# Editing a nanobody against a tyrosine-type recombinase/integrase

The target is a tyrosine-type recombinase/integrase from Microcoleaceae, possibly a single domain of it.

Target sequence: MVNCRGGRLTNLELRDREYLLESEITRLLTATKANKDSFLATRNYLIILLSYRHGLRISELIGLKWEQVELEEARIHIKRLKGSNSGVHPMAADECRYCSKLRSRQPTKSPWIFTSRTGLALTRDGVTKALAAVCAIAKLEIPFHHHMLRHSCGYALAAKGTDTRLIQEYLGHREIKHTVVYTALDPARFKTLWEK

Starting nanobody, numbered sequentially along the chain: QVQLQESGGGLVQAGGSLRLSCTYSGQVSSIFKLGWFRQAPGKERETVATISTGGDATQYADAVKGRFTISRDNAKDTVYLEMNSLKPEDTAVYYCASIRLGRSSEFGYNWGQGTQVTVSS

A model of the two together, with the target as the first chain:
């Protein structure tokens, strides 16, 4: 099936798309399971899952630490880049499950969530290489780069009918011009964004 | 760049109906939402209704729920606002807009010129 509008997407439309469809995210997640190393399979799954569900930039992803995750409260503290607003997001059950799996499978104790087998925090190049291997198995119709996961987060929330202002806050965008200052926002307002 | 052109505004009596249309063109593949916004004299522009380009999910301001309907015709690159049970409070300039995510996932808005809707009692 090429699209819901009764027509096939053109090659140009496919090549110009800067985000992934939910079906393509699912294909990437499934492709991670082909890795025979259970640590790497779980790590790469969670790289994709958290980057997508929380709209993470690659620098934000590689800097994630276990101290930011509150599994009992199902919350993750998202530290954003300079110029963006940090926040607390709820975690879905599958995110919590995979965090637990990854922590138990890490070969070396580390403060970082995403590491090499030796326990060093992944570099941008390390993430890029890991995702390229996953993408080769998933065989997506468009090129894939990590930054597209953050874009995909925005598009997926829009497709669910999420208020535009809420998406903006969730992604950490600072409203600079002509905006009302938001006070004391509760992460509970994000609770339902990814509910099925 | 996305260009937008509204039509369909006018004068209507309270209780009446009106259908606004907006054609859009240009870099349409970058749009993640289309929407109708309105601005009454002396007031800030406010969201009326939005529709996502993926899945056509809609959202409405509380003041218009049940009375207004947003829809799209993708073959014509057109978004519509059907307005029923109009009230004098609905009097405003109505704007069509596209909402895009930029490379850093920042929101980019493109606006039409606006179309006047006046509801008389």

All structures and binding effects here are computed predictions, not experimental measurements.

## K33F/F107L

In the starting design, our first template, binder K33 in CDR1 lies against target A158 and hydrogen-bonds to T164 and the T162 backbone. Binder F107 in CDR3 rests on target T164, I167 and Q168.

If K33F/F107L is introduced, binding is predicted to weaken, so the template stays. The variant cannot be placed reliably on the target. Phenylalanine cannot make lysine's side-chain hydrogen bonds, a plausible cost, though the paired edits prevent assigning blame.

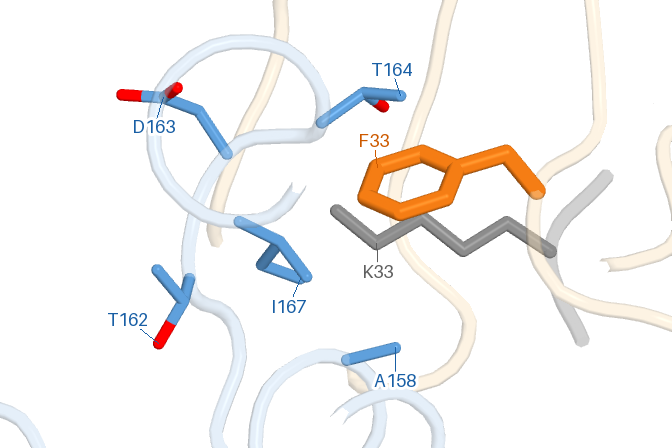
K33F beside target A158, T162 and T164, with the old side chain gray, the new one orange and target residues blue. Each close-up shows one of several predicted models, with close polar atoms joined by dashes; the discussion ignores those that don't recur across predictions.

## S105K

Binder S105 in CDR3 sits against target R150, and its backbone hydrogen-bonds to target H173.

Swapping in S105K is expected to leave a weaker binder, and the edit is dropped. No dependable binding geometry emerges. A long, positive side chain may be both crowded and repelled beside the target's arginine.

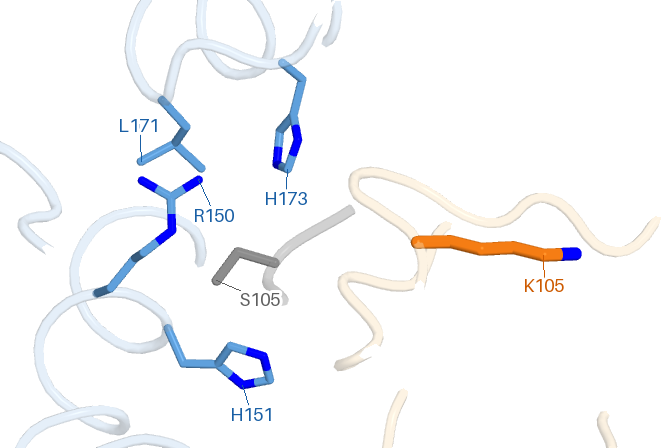
S105K laid onto the template's pose, near target R150, H151, L171 and H173.

## Y109H

Binder Y109 in CDR3 only grazes target T164.

Predicted affinity following Y109H turns out lower, so tyrosine stays. The variant's placement is uncertain, and so marginal a contact does not explain the loss.

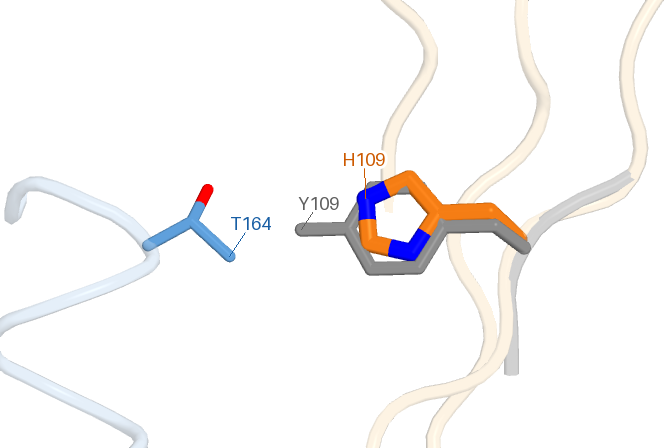
Y109H laid onto the template's pose, near target T164.

## S52A

Binder S52 in CDR2 lies against A158, on a target helix.

Where S52A is made, modelled affinity climbs, and this variant becomes the template. Alanine keeps the contact, while binder Q59 gains a hydrogen bond to target D163. Removing the hydroxyl probably gives a better match to the nonpolar methyl group of target A158.

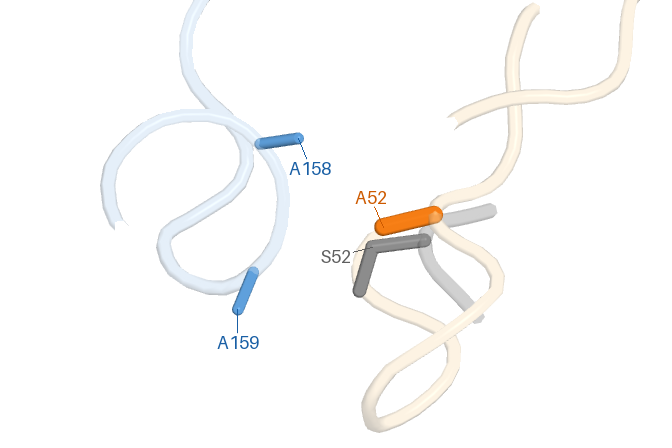
S52A beside target A158 and A159.

## S105L

Binder S105, still touching target R150 and bonded through its backbone to H173, now becomes leucine.

The S105L variant is predicted to bind the target less tightly than the template and is set aside. Its bound arrangement is unresolved. Since neutral leucine and charged lysine both lose ground, bulk is a likelier shared cause than charge.

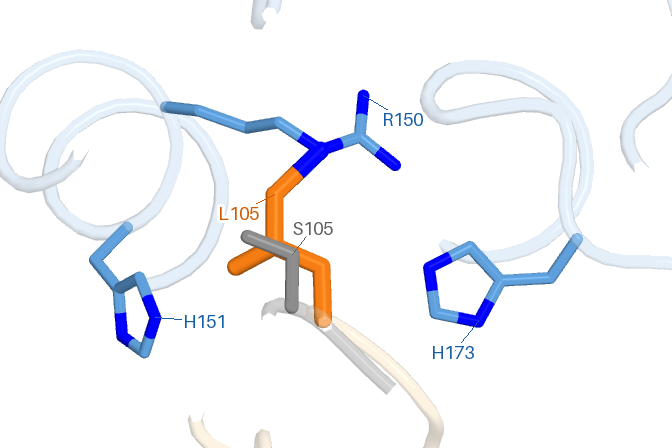
S105L beside target R150, H151 and H173.

## S29K/I31V

Both edits fall in CDR1, where binder S29 contacts target D16 and binder I31 brushes target Y155.

If S29K/I31V is introduced, computed binding improves, and both edits join the template. Binder K29 reaches target R15 and E18, forming a salt bridge with the glutamate. Binder V31 remains peripheral, and binder L101 loses a backbone hydrogen bond to target H151. The new charge pair may help, but neither edit is tested alone.

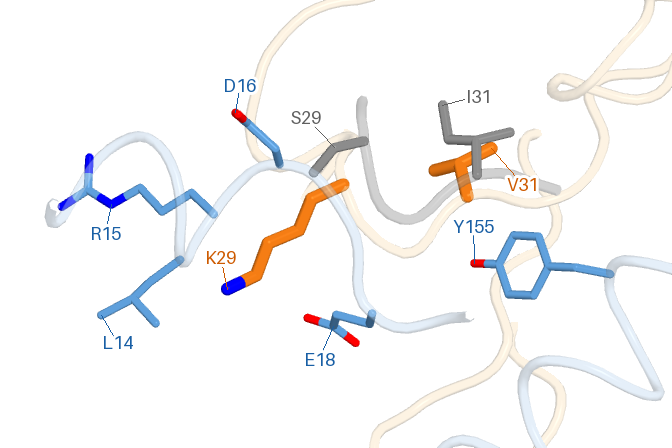
S29K/I31V with target R15, D16, E18 and Y155.

## S30T/I99L

The backbone of binder S30 in CDR1 hydrogen-bonds to target Y155, while binder I99 in CDR3 leans on target T164.

Swapping in S30T/I99L leaves a much weaker predicted binder, so neither edit is kept. No trustworthy complex is obtained. Although both edits look conservative, threonine adds a branch near the backbone and leucine moves one outward, and either could disturb a close fit.

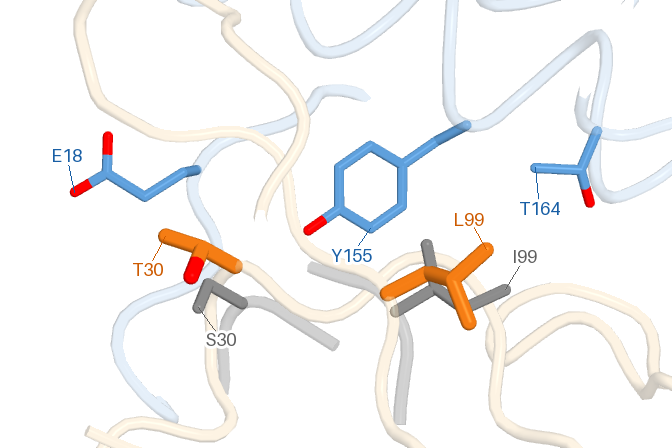
S30T/I99L with target E18, Y155 and T164.

## A57W/S105W

Binder A57 in CDR2 touches target A159, and binder S105 contacts target R150 and H173.

Computed affinity following A57W/S105W turns out far lower, and the template stands. The new contacts cannot be established. The loss fits the apparent size limit at binder position 105, though the tryptophan at 57 may also contribute.

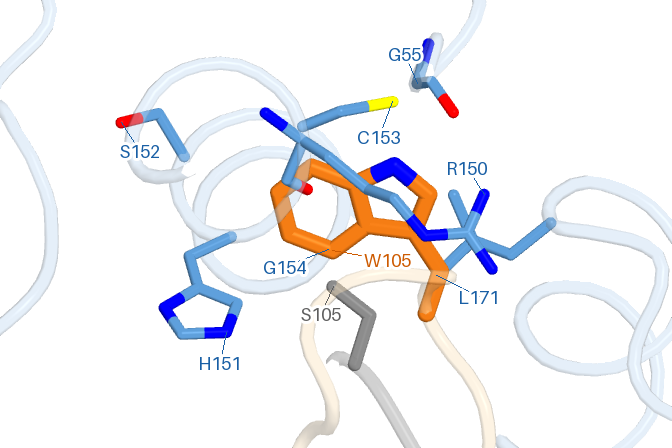
S105W laid onto the template's pose, among target residues including R150, H151, G154 and L171.

## S105A/F107L

Binder S105 adjoins target R150 and H173. In the current template, binder F107 spreads across target T164, I167, Q168, L171 and H173.

Where S105A/F107L is made, predicted affinity is roughly preserved, and the template is retained. The binder shifts, with A105 keeping serine's contacts and L107 touching only target Q168. Binder R103 gains a backbone hydrogen bond to target H151, but binder F32 loses contact with target G154 and I167, as does binder L101 with target H151. Gains and losses may cancel.

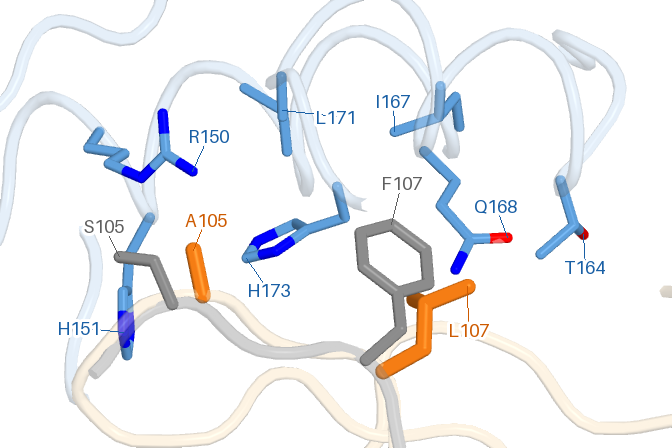
S105A/F107L with target R150, T164, I167, Q168 and H173.

## F32W/I99M

Binder F32 in CDR1 nestles against target G154, Y155, A158 and I167, and binder I99 meets target T164.

The F32W/I99M variant is modelled as binding far less tightly than the template and is discarded. Its position on the target is uncertain. Tryptophan may be too large for this helical surface. Alternatively, the binder may need isoleucine at 99, since both variants replacing it fare badly, although each carries another edit.

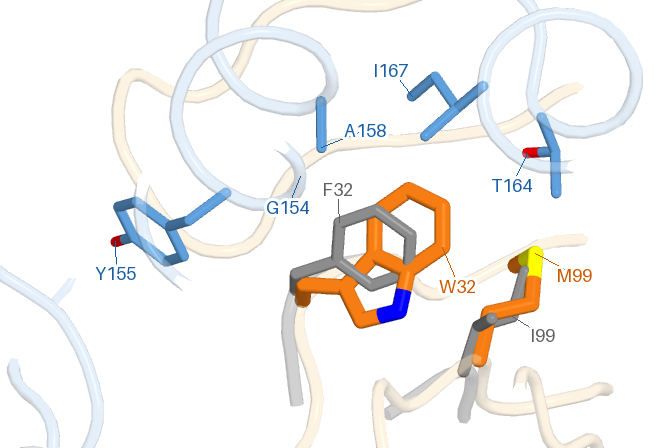
F32W/I99M with target G154, Y155, A158, T164 and I167.

## Q59Y

Binder Q59 in CDR2 rests against D163, in a target loop.

If Q59Y is introduced, binding is expected to stay about the same, so glutamine remains. Tyrosine keeps the contact as the binder shifts. Binder K29 gains a salt bridge to target D16, and binder R103 now touches target E18. These additions bring no clear benefit, a reminder that extra contacts need not mean tighter predicted binding.

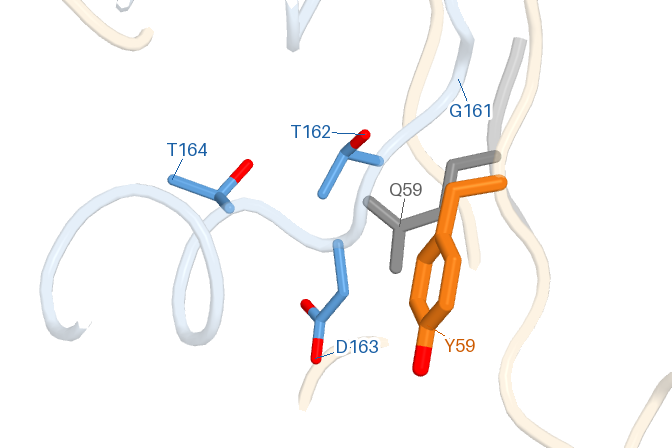
Q59Y beside target G161, T162, D163 and T164.

## S104D

Binder S104 in CDR3 makes only glancing contact with target R57.

Swapping in S104D leaves a stronger binder in the prediction, and the edit enters the template. Aspartate forms a salt bridge with target R57. The likely reason for the gain is charge complementarity: a short, negative side chain now faces a positive patch.

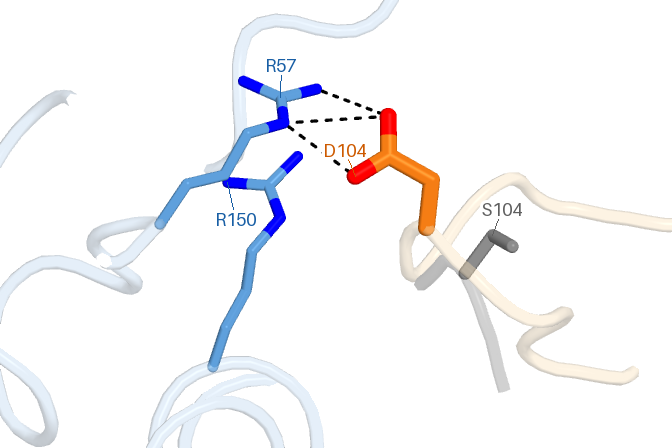
S104D beside target R57 and R150.

## F32M/S105A

Binder F32 covers target G154, Y155, A158 and I167. Binder S105 now hydrogen-bonds to target H151, besides contacting R150 and H173.

Modelled affinity following F32M/S105A turns out higher, and both edits are carried forward. Binder M32 touches target Y155 and A158, while binder A105 keeps the target R150 contact and the backbone bond to H173. The serine's bond to target H151 disappears, as does the contact between binder A57 and target A159.

These contacts do not explain the gain. Flexible methionine or compact alanine may ease the fit, but their contributions cannot be separated.

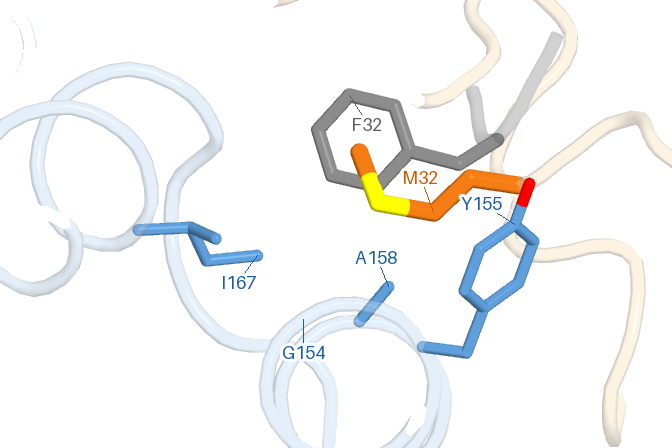
F32M beside target G154, Y155, A158 and I167.

## F107L

Binder F107, here lying across target T164, I167 and Q168, is now edited alone.

Where F107L is made, computed affinity climbs, and the variant becomes the template. Leucine retains contact with target T164 and Q168. The backbones of binder L107 and A105 gain hydrogen bonds to target Q168, and that of binder K29 gains one to target Y19.

The smaller side chain may let CDR3 settle closer. Earlier, F107L accompanies a predicted loss with K33F and little change with S105A, before the binder has D104 and M32, so its value probably depends on the surrounding sequence.

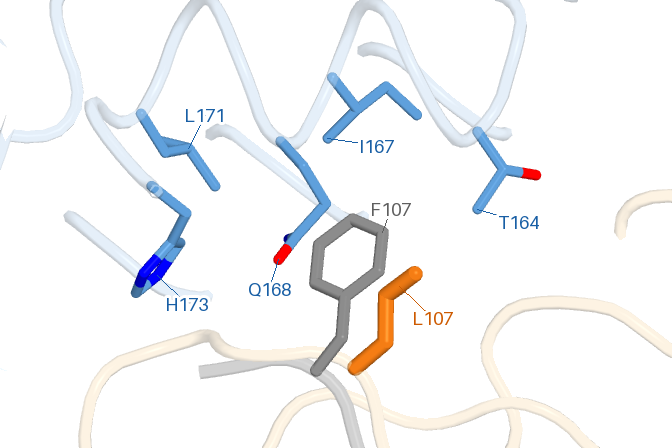
F107L beside target T164, I167, Q168, L171 and H173.

## G102L

Binder G102 in CDR3 hydrogen-bonds through its backbone to target H151.

The G102L variant is predicted to bind about as tightly as the template, which keeps glycine. Leucine only skims target H151, without that hydrogen bond. Binder L101 gains contact with target L171, while binder D104 loses a backbone bond to target H173. Added packing may offset the lost bonds.

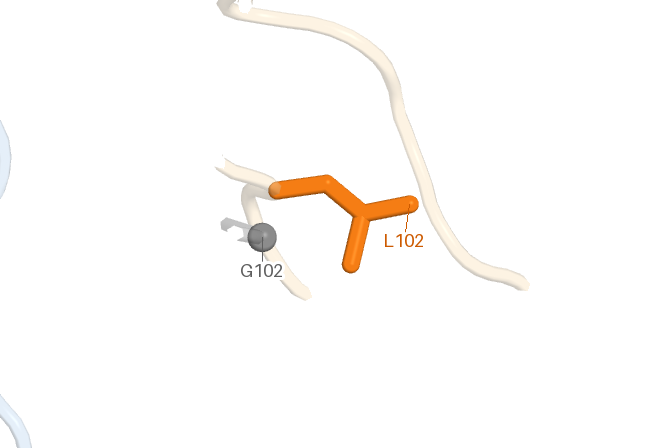
G102L, with no target residue close enough to be drawn.

## The resulting design

The best design carries S29K/I31V/F32M/S52A/S104D/S105A/F107L. It is predicted to bind far better than the starting nanobody, and its interface is modelled with confidence.

Final sequence: QVQLQESGGGLVQAGGSLRLSCTYSGQVKSVMKLGWFRQAPGKERETVATIATGGDATQYADAVKGRFTISRDNAKDTVYLEMNSLKPEDTAVYYCASIRLGRDAELGYNWGQGTQVTVSS

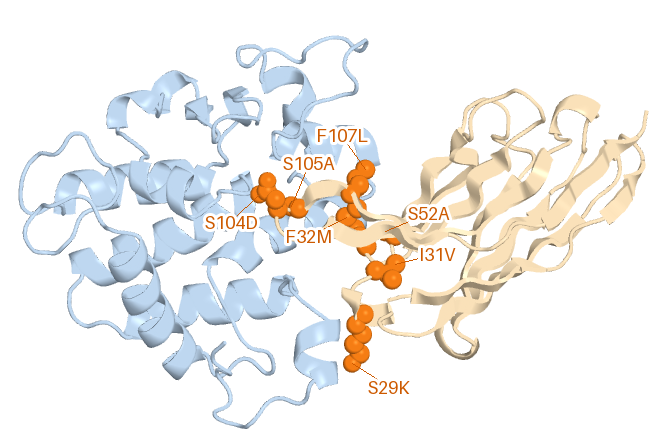
The final complex, with the target pale blue, the binder pale orange and side chains that differ from the start as orange spheres.

## What this target wants from a binder

The predictions favor a CDR3 that engages the target through its backbone: binder residues 101 to 105 and 107 hydrogen-bond to target R150, H151, Y155, Q168 and H173. Within this loop, they favor aspartate at 104, which ends up paired with target R57 and R150, a small residue at 105, and leucine at 107 once the other edits are present.

Against the target helix bearing G154, Y155 and A158, the favored binder offers nonpolar M32 and L101, with small A52 nearby. Polar contacts surround this patch. Binder K33 bonds to target T162 and T164, and binder Q59 to the target G161 backbone, though tyrosine is tolerated at 59. The backbones of binder K29 and S30 hold target Y19, D16 and Y155; the earlier K29 salt bridge is absent from the final model.

The predictions argue against bulky residues at binder position 105 and histidine at 109. They also disfavor K33F/F107L and, more strongly, S30T/I99L, A57W/S105W and F32W/I99M. Those pairs leave individual blame open, so keeping binder S30, K33, A57 and I99, and avoiding tryptophan at 32, is the cautious choice.